The target was a rubrerythrin family protein from Eubacteriales: MDFDRAKFDAVWRRVMPETAEYSREQKAVRQMEIDEACRLRGFMDNEAQDALTYGMLAALCCGSTRQKLFRIAMDEQCHLKKLRAGYFILTGEMYMPPKACPLICDLPETLRRKYQDEKEGSAAYRNAAETTSVNELADTYPALAEDEARHLKIIGCVIENIL

The starting binder was a nanobody (VHH): QVQLVESGGGLVQAGGSLRLSCAASGSTFIFDAMGWYRQAPGKQRDFLAVIASGGSTDYADSVKGRFTISRDNAKNTAYLQMNSLKVEDTAVYYCAAFTFDEKLGEYWGQGTQVTVSS

The predicted pose of the binder on its target:
Amino acid sequence: MDFDRAKFDAVWRRVMPETAEYSREQKAVRQMEIDEACRLRGFMDNEAQDALTYGMLAALCCGSTRQKLFRIAMDEQCHLKKLRAGYFILTGEMYMPPKACPLICDLPETLRRKYQDEKEGSAAYRNAAETTSVNELADTYPALAEDEARHLKIIGCVIENIL
Amino acid sequence: QVQLVESGGGLVQAGGSLRLSCAASGSTFIFDAMGWYRQAPGKQRDFLAVIASGGSTDYADSVKGRFTISRDNAKNTAYLQMNSLKVEDTAVYYCAAFTFDEKLGEYWGQGTQVTVSS
Repeated sequence: MDFDRAKFDAVWRRVMPETAEYSREQKAVRQMEIDEACRLRGFMDNEAQDALTYGMLAALCCGSTRQKLFRIAMDEQCHLKKLRAGYFILTGEMYMPPKACPLICDLPETLRRKYQDEKEGSAAYRNAAETTSVNELADTYPALAEDEARHLKIIGCVIENIL
Repeated sequence: QVQLVESGGGLVQAGGSLRLSCAASGSTFIFDAMGWYRQAPGKQRDFLAVIASGGSTDYADSVKGRFTISRDNAKNTAYLQMNSLKVEDTAVYYCAAFTFDEKLGEYWGQGTQVTVSS
């Protein structure tokens, strides 16, 4: 895959000039980019943690339930990779989310919580798609929102089979 | 080619102890989690214990307080210390290892027989 110097230079020119006086428009654009980078780090943190959580949930299960939960974990890792690429386009930096080993104290309660998280995540990605300044993310966010909605259905089935 | 090999199974009297080991070969990476499972004849495979690379653990209620999982990341090996064994613990015990980070992977051992006599 070829490195796109023009995209890289465009992202770099949007990263803060350190000493220049800025117009109101330039200050607003820079603040929007800072806000978008912060939101994107939040998405990447969530995706990285979710991959570990779904992997651990799968490890607590057997059979087709394990396979379904591992598929979700795989999707979350794919999401993280796509978001990381968008973050590099926006900022010129590689971001490595922090990871914490999840503690699964109550499998049904954890699944119920993840059901709500997937619903909220789908909505958050759709909102991000409408407000992003990065063309690649404008295509990425709707696809992630659809995946989160599909995960919601899968988790619903898993809850029914366990309960 | 990643392979997991369980050892330490065998025959033990009720109330006794066994220590199972699970050594990984063919891997240069540390697994994100390693776990122990068991299957008695005619039954589904059950989860027993899991340990993350960072050391956090979780246990099935049926073995909590009696079984202890540990791991040695340098050796890519997991251990299951089984104390106060009961006849009901008789099963084939399986080790599994998982990766969740850069690629999703699931690896299983061949199993080791544990038989608890009364």

Both chains were numbered sequentially, without an antibody numbering scheme. The site was a largely nonpolar helical surface running from target A51 to K81, with an adjacent loop from K99 to I104. At the start, binder F98, F100 and L104 in CDR3 surrounded target F70, while binder E106 formed a salt bridge with target R66. CDR2 met target M56 and C101, and the framework residues Y37 and F47 lay against target A59 and L60. All structures and binding outcomes here were computed predictions, unsupported by any affinity measurement. Each design was compared with its parent, the best design up to that point.

The first design changed F to L at position 98, and computed binding went down. The phenylalanine had rested against target A59 and F70. The variant could not be placed reliably, so its contacts were unknown, but leucine may have been a poor substitute for a broad ring beside F70.

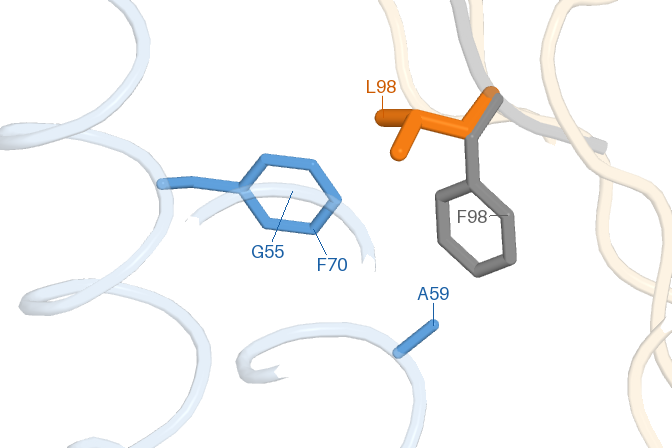
F to L at position 98, overlaid on the parent's pose near target G55, A59 and F70, with the old side chain gray, the new one orange and target residues blue. Each close-up shows one of several predicted models, with close polar atoms joined by dashes; the text counts only contacts that most of the models share.

Changing V to Y at position 50 also lowered predicted affinity. This CDR2 valine had touched target M56. No dependable pose emerged with tyrosine, whose much larger ring may have found too little room.

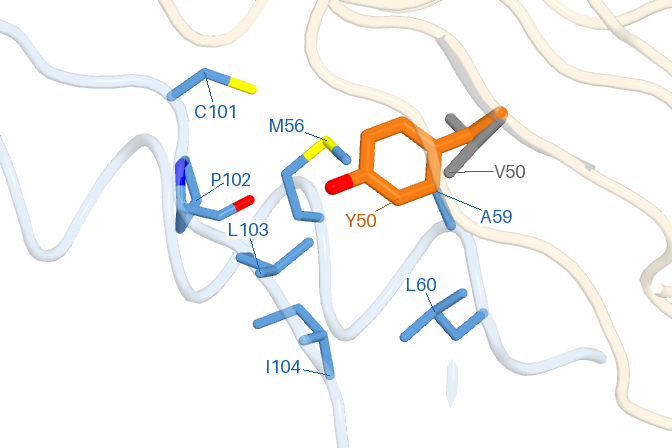
V to Y at position 50, overlaid on the parent's pose near target M56, A59, L60 and loop residues C101 to I104.

The next design combined G to N at position 54 with S to A at position 56, and predicted affinity rose sharply. The glycine had made no consistent contact, whereas asparagine hydrogen-bonded to the backbone of target P102. The serine had rested on target C101, while alanine only grazed target I104. Binder A33, Y37 and A52 gained contacts with target M56, C62 and P102, respectively, although binder V50 left M56 and binder D101 lost a salt bridge to target K99. An amide suited the exposed backbone of a loop, but neither substitution could be credited alone. This design became the parent.

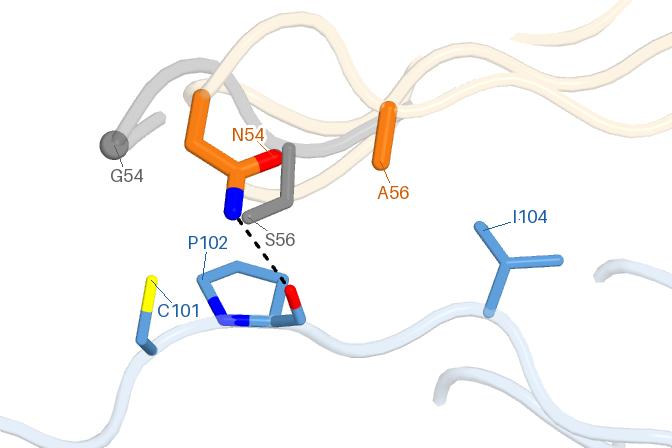
G to N at position 54 and S to A at position 56, with target C101, P102 and I104.

With D to E at position 101, computed binding went down steeply. The aspartate had only brushed target Q77. Glutamate hydrogen-bonded to Q77 through its backbone, and its longer side chain reached target K99 to form a salt bridge. However, binder N54 lost its bond to target P102, binder Y37 left target C62, and binder E102 lost a salt bridge to target R84. The new charge pair apparently did not repay these losses.

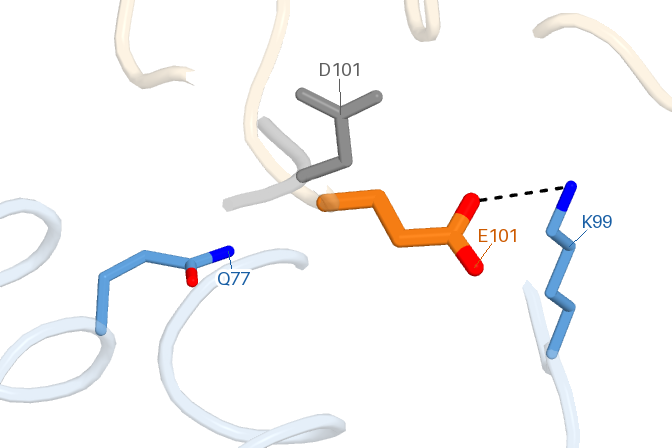
D to E at position 101, with target Q77 and K99.

A design carrying T to D at position 57 and T to G at position 99 scored below the parent. Before and after, these binder positions lay at the fringe of target I104 and F70, respectively. The visible loss was nearby, where binder L104 came away from target F70 and A73. Glycine may have loosened CDR3, though the aspartate could also have contributed.

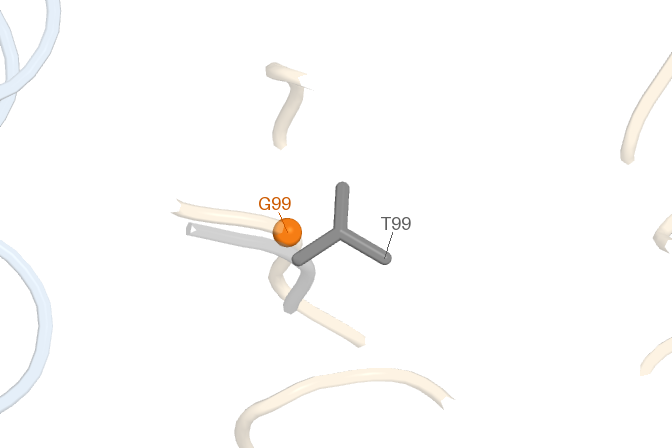
T to G at position 99, with no target residue close enough to be drawn.

Substituting S to D at position 53 was predicted to weaken binding greatly. Serine had skimmed target P102, and aspartate found no lasting partner. Its neighbors, binder A52 and N54, both lost their hold on P102, and binder V50 replaced A33 against target M56. An unpaired charge probably disturbed the fit of CDR2 against the target loop.

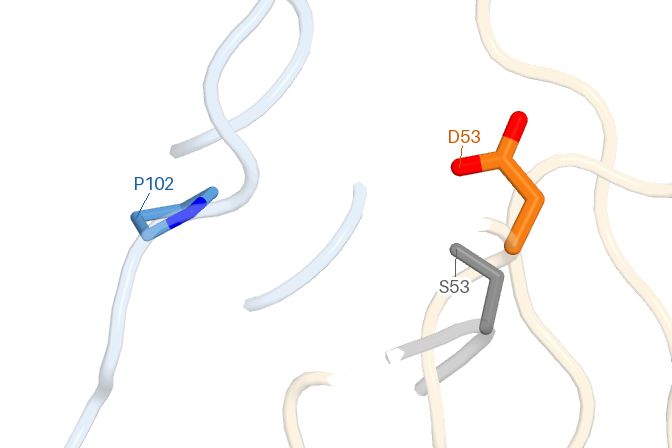
S to D at position 53, with target P102.

Predicted affinity was much lower with L to V at position 104 and E to D at position 106. The leucine had covered target F70, A73 and M74, while the glutamate had lain against F70 and paired with target R66. Both substitutions preserved chemical character but shortened the side chain. Lost reach was therefore a plausible cause, although the variant gave no trustworthy pose in which to check it.

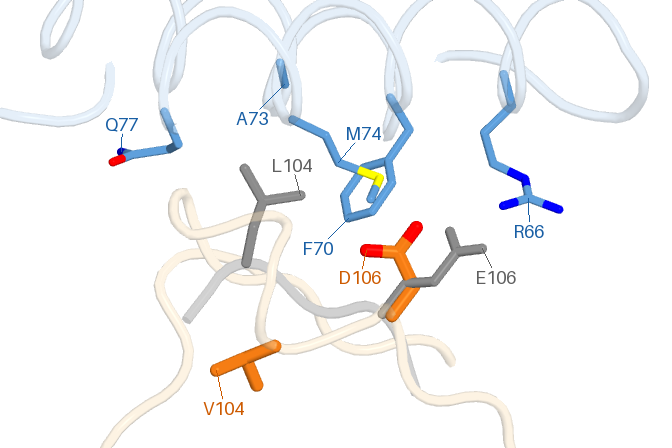
L to V at position 104 and E to D at position 106, overlaid on the parent's pose near target R66, F70, A73, M74 and Q77.

After G to T at position 105, computed binding went down. Both residues made only glancing contact with target F70, so the contacts did not explain the result. Glycine may have allowed a CDR3 backbone shape that the branched threonine resisted.

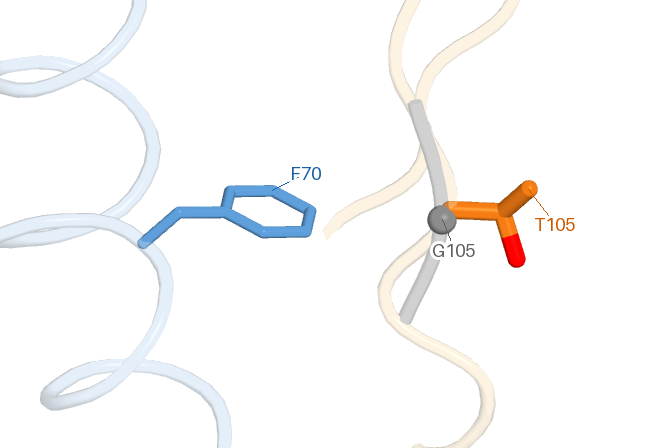
G to T at position 105, with target F70.

The design with N to L at position 54 and T to F at position 57 scored far below the parent. Leucine had no side-chain amide to reproduce the hydrogen bond to target P102, and phenylalanine added bulk where threonine had only skirted target I104. The pose was uncertain, and either substitution could have been responsible.

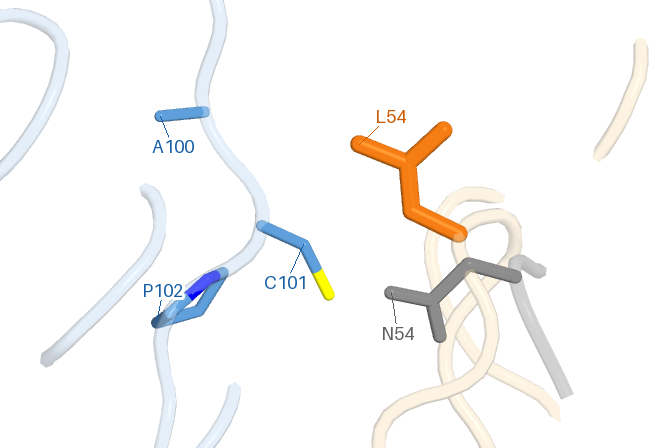
N to L at position 54, with target A100, C101 and P102.

Predicted affinity fell heavily with D to I at position 32. This CDR1 aspartate had scarcely met target P102, and the variant had no reliable pose, leaving the loss unexplained by contacts. The aspartate may have helped maintain the binder's own loop structure.

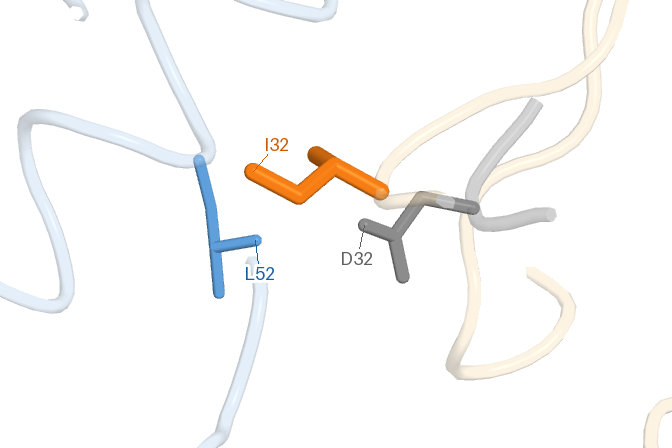
D to I at position 32, with target L52.

Changing A to L at position 33 was predicted to strengthen binding. Alanine had touched target M56 alone, whereas leucine reached both G55 and M56. Because glycine has no side chain, G55 plausibly left a hollow on the helix that a larger nonpolar group could fill. The binder also shifted. Its A52 moved from target P102 to L52, its N54 bonded to the backbone of target A100, and its F98 settled against target F70, while its Y37 and R45 left target C62. This design became the parent, retaining N54 and A56.

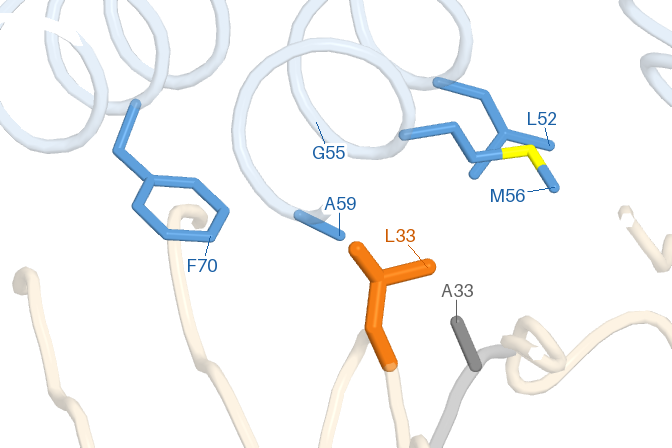
A to L at position 33, with target L52, G55, M56, A59 and F70.

When T to G at position 57 was paired with F to I at position 98, computed binding went down substantially. Position 57 stayed peripheral, and isoleucine still met target F70, but the pose moved. Binder Y37 gained contacts with target C62 and R66. Meanwhile binder A52 left target L52, binder N54 lost its bond to target A100, and binder D101 lost a salt bridge to target K81. Removing the ring may have reseated the binder, though the glycine's effect could not be separated.

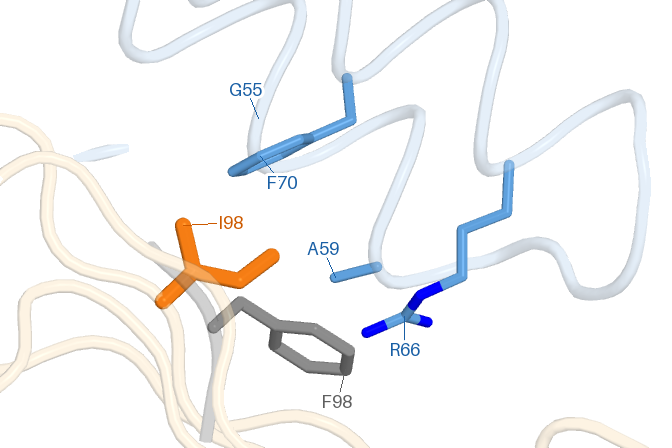
F to I at position 98, with target G55, A59, R66 and F70.

Predicted affinity was lower with D to V at position 58 and L to E at position 104. Valine made firmer contact with target M56 than aspartate had, and binder F100 gained contacts with target A51, L52 and Q77. Glutamate, however, kept none of the leucine's contacts with target F70, R71 and M74. Losing this nonpolar cover probably outweighed the gains, even though the positively charged R71 was a potential partner for an acid.

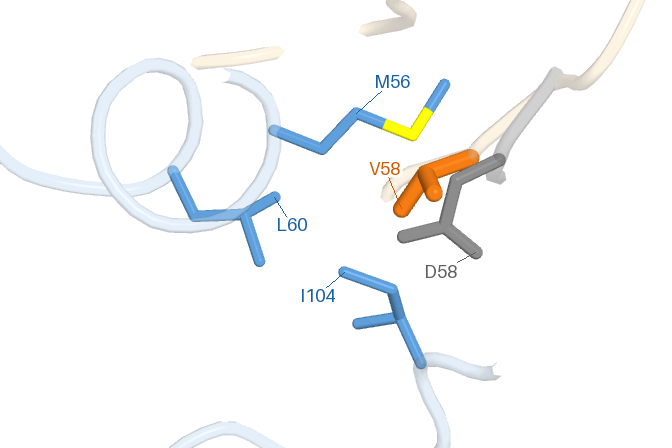
D to V at position 58, with target M56, L60 and I104.

A design with F to L at both positions 98 and 100 scored far below the parent. Both rings had lain against target F70, and binder F100 had also covered target G55 and A73. No convincing pose was found with the two leucines, suggesting that nonpolar character alone was insufficient here.

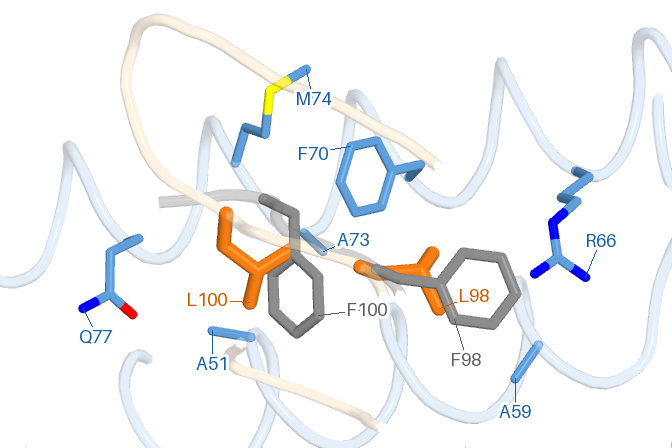
F to L at positions 98 and 100, with target A51, A59, R66, F70, A73, M74 and Q77.

On its own, F to L at position 100 made predicted affinity fall sharply. Leucine kept target F70 and A73 and added M74, but no longer reached G55. Binder L104 also lost target R71, and new contacts from binder F47, N54 and A56 did not compensate. The ring's value probably lay in spanning the surface from G55 to F70.

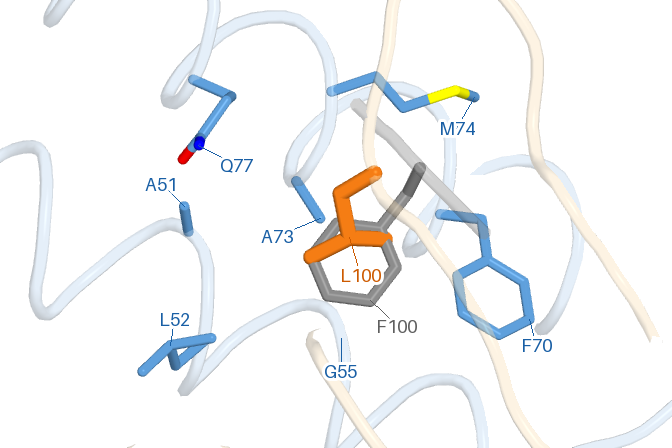
F to L at position 100, with target A51, L52, G55, F70, A73, M74 and Q77.

Combining L to I at position 33 with N to G at position 54 lowered computed binding. Isoleucine preserved the contacts with target G55 and M56. Asparagine had rested against target K99 and made hydrogen bonds with K99 and A100, whereas glycine only brushed K99. The lost grip on the loop was the likelier cause, although a poorer fit of isoleucine could not be excluded.

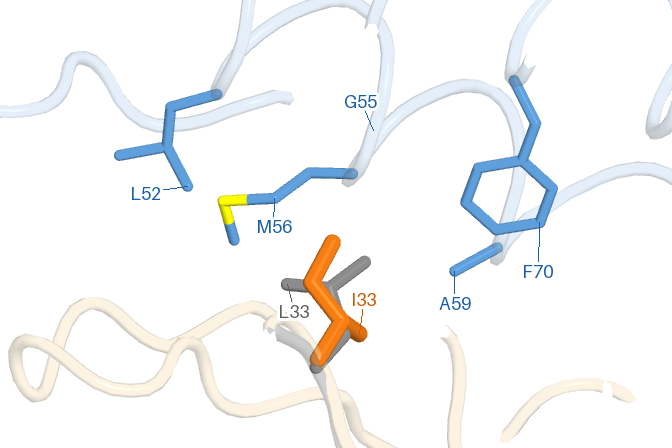
L to I at position 33, with target L52, G55, M56, A59 and F70.

With L to I at position 104, predicted affinity was essentially unchanged. Isoleucine met the same target residues, F70, R71 and M74, and binder F98 and E106 gained contact with target R66. The patch seemed to accept either isomer, and the parent was retained.

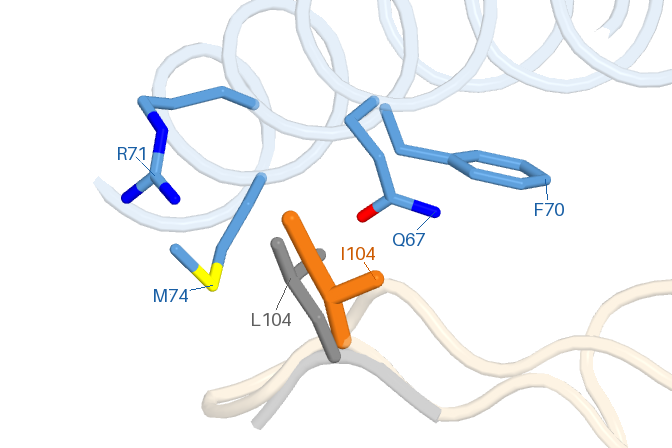
L to I at position 104, with target Q67, F70, R71 and M74.

The best design overall carried A to L at position 33, G to N at position 54 and S to A at position 56. Its modelled interface was confident, and its predicted affinity was far higher than that of the starting binder.

Its sequence was: QVQLVESGGGLVQAGGSLRLSCAASGSTFIFDLMGWYRQAPGKQRDFLAVIASNGATDYADSVKGRFTISRDNAKNTAYLQMNSLKVEDTAVYYCAAFTFDEKLGEYWGQGTQVTVSS

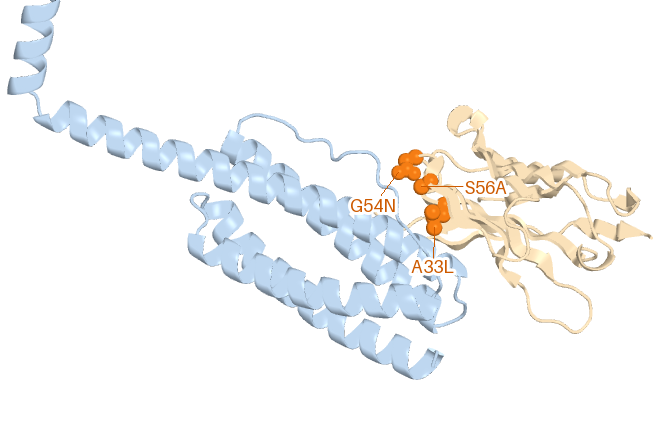
The final complex, with the target pale blue, the binder pale orange and the side chains that differ from the start as orange spheres.

The predictions favored a binder that surrounded target F70 with phenylalanines at positions 98 and 100 and leucine or isoleucine at 104. They favored leucine at binder position 33 over target G55 and M56, and asparagine at 54, introduced together with alanine at 56, to hydrogen-bond to the target loop. Binder Y37, F47, V50 and A52 completed the contact with target A59, L60 and L52, while binder D101 and E106 paired with target K81 and R66.

The substitutions to avoid, by the same predictions, were smaller aliphatic residues in place of the CDR3 rings, tyrosine at 50, isoleucine at 32, aspartate at 53, glutamate at 101 and threonine at 105. Designs that shortened or charged position 104, or removed the asparagine at 54, also scored lower, though always alongside a second substitution. A new salt bridge or extra contact was not enough when the fit on the helices or the loop was lost.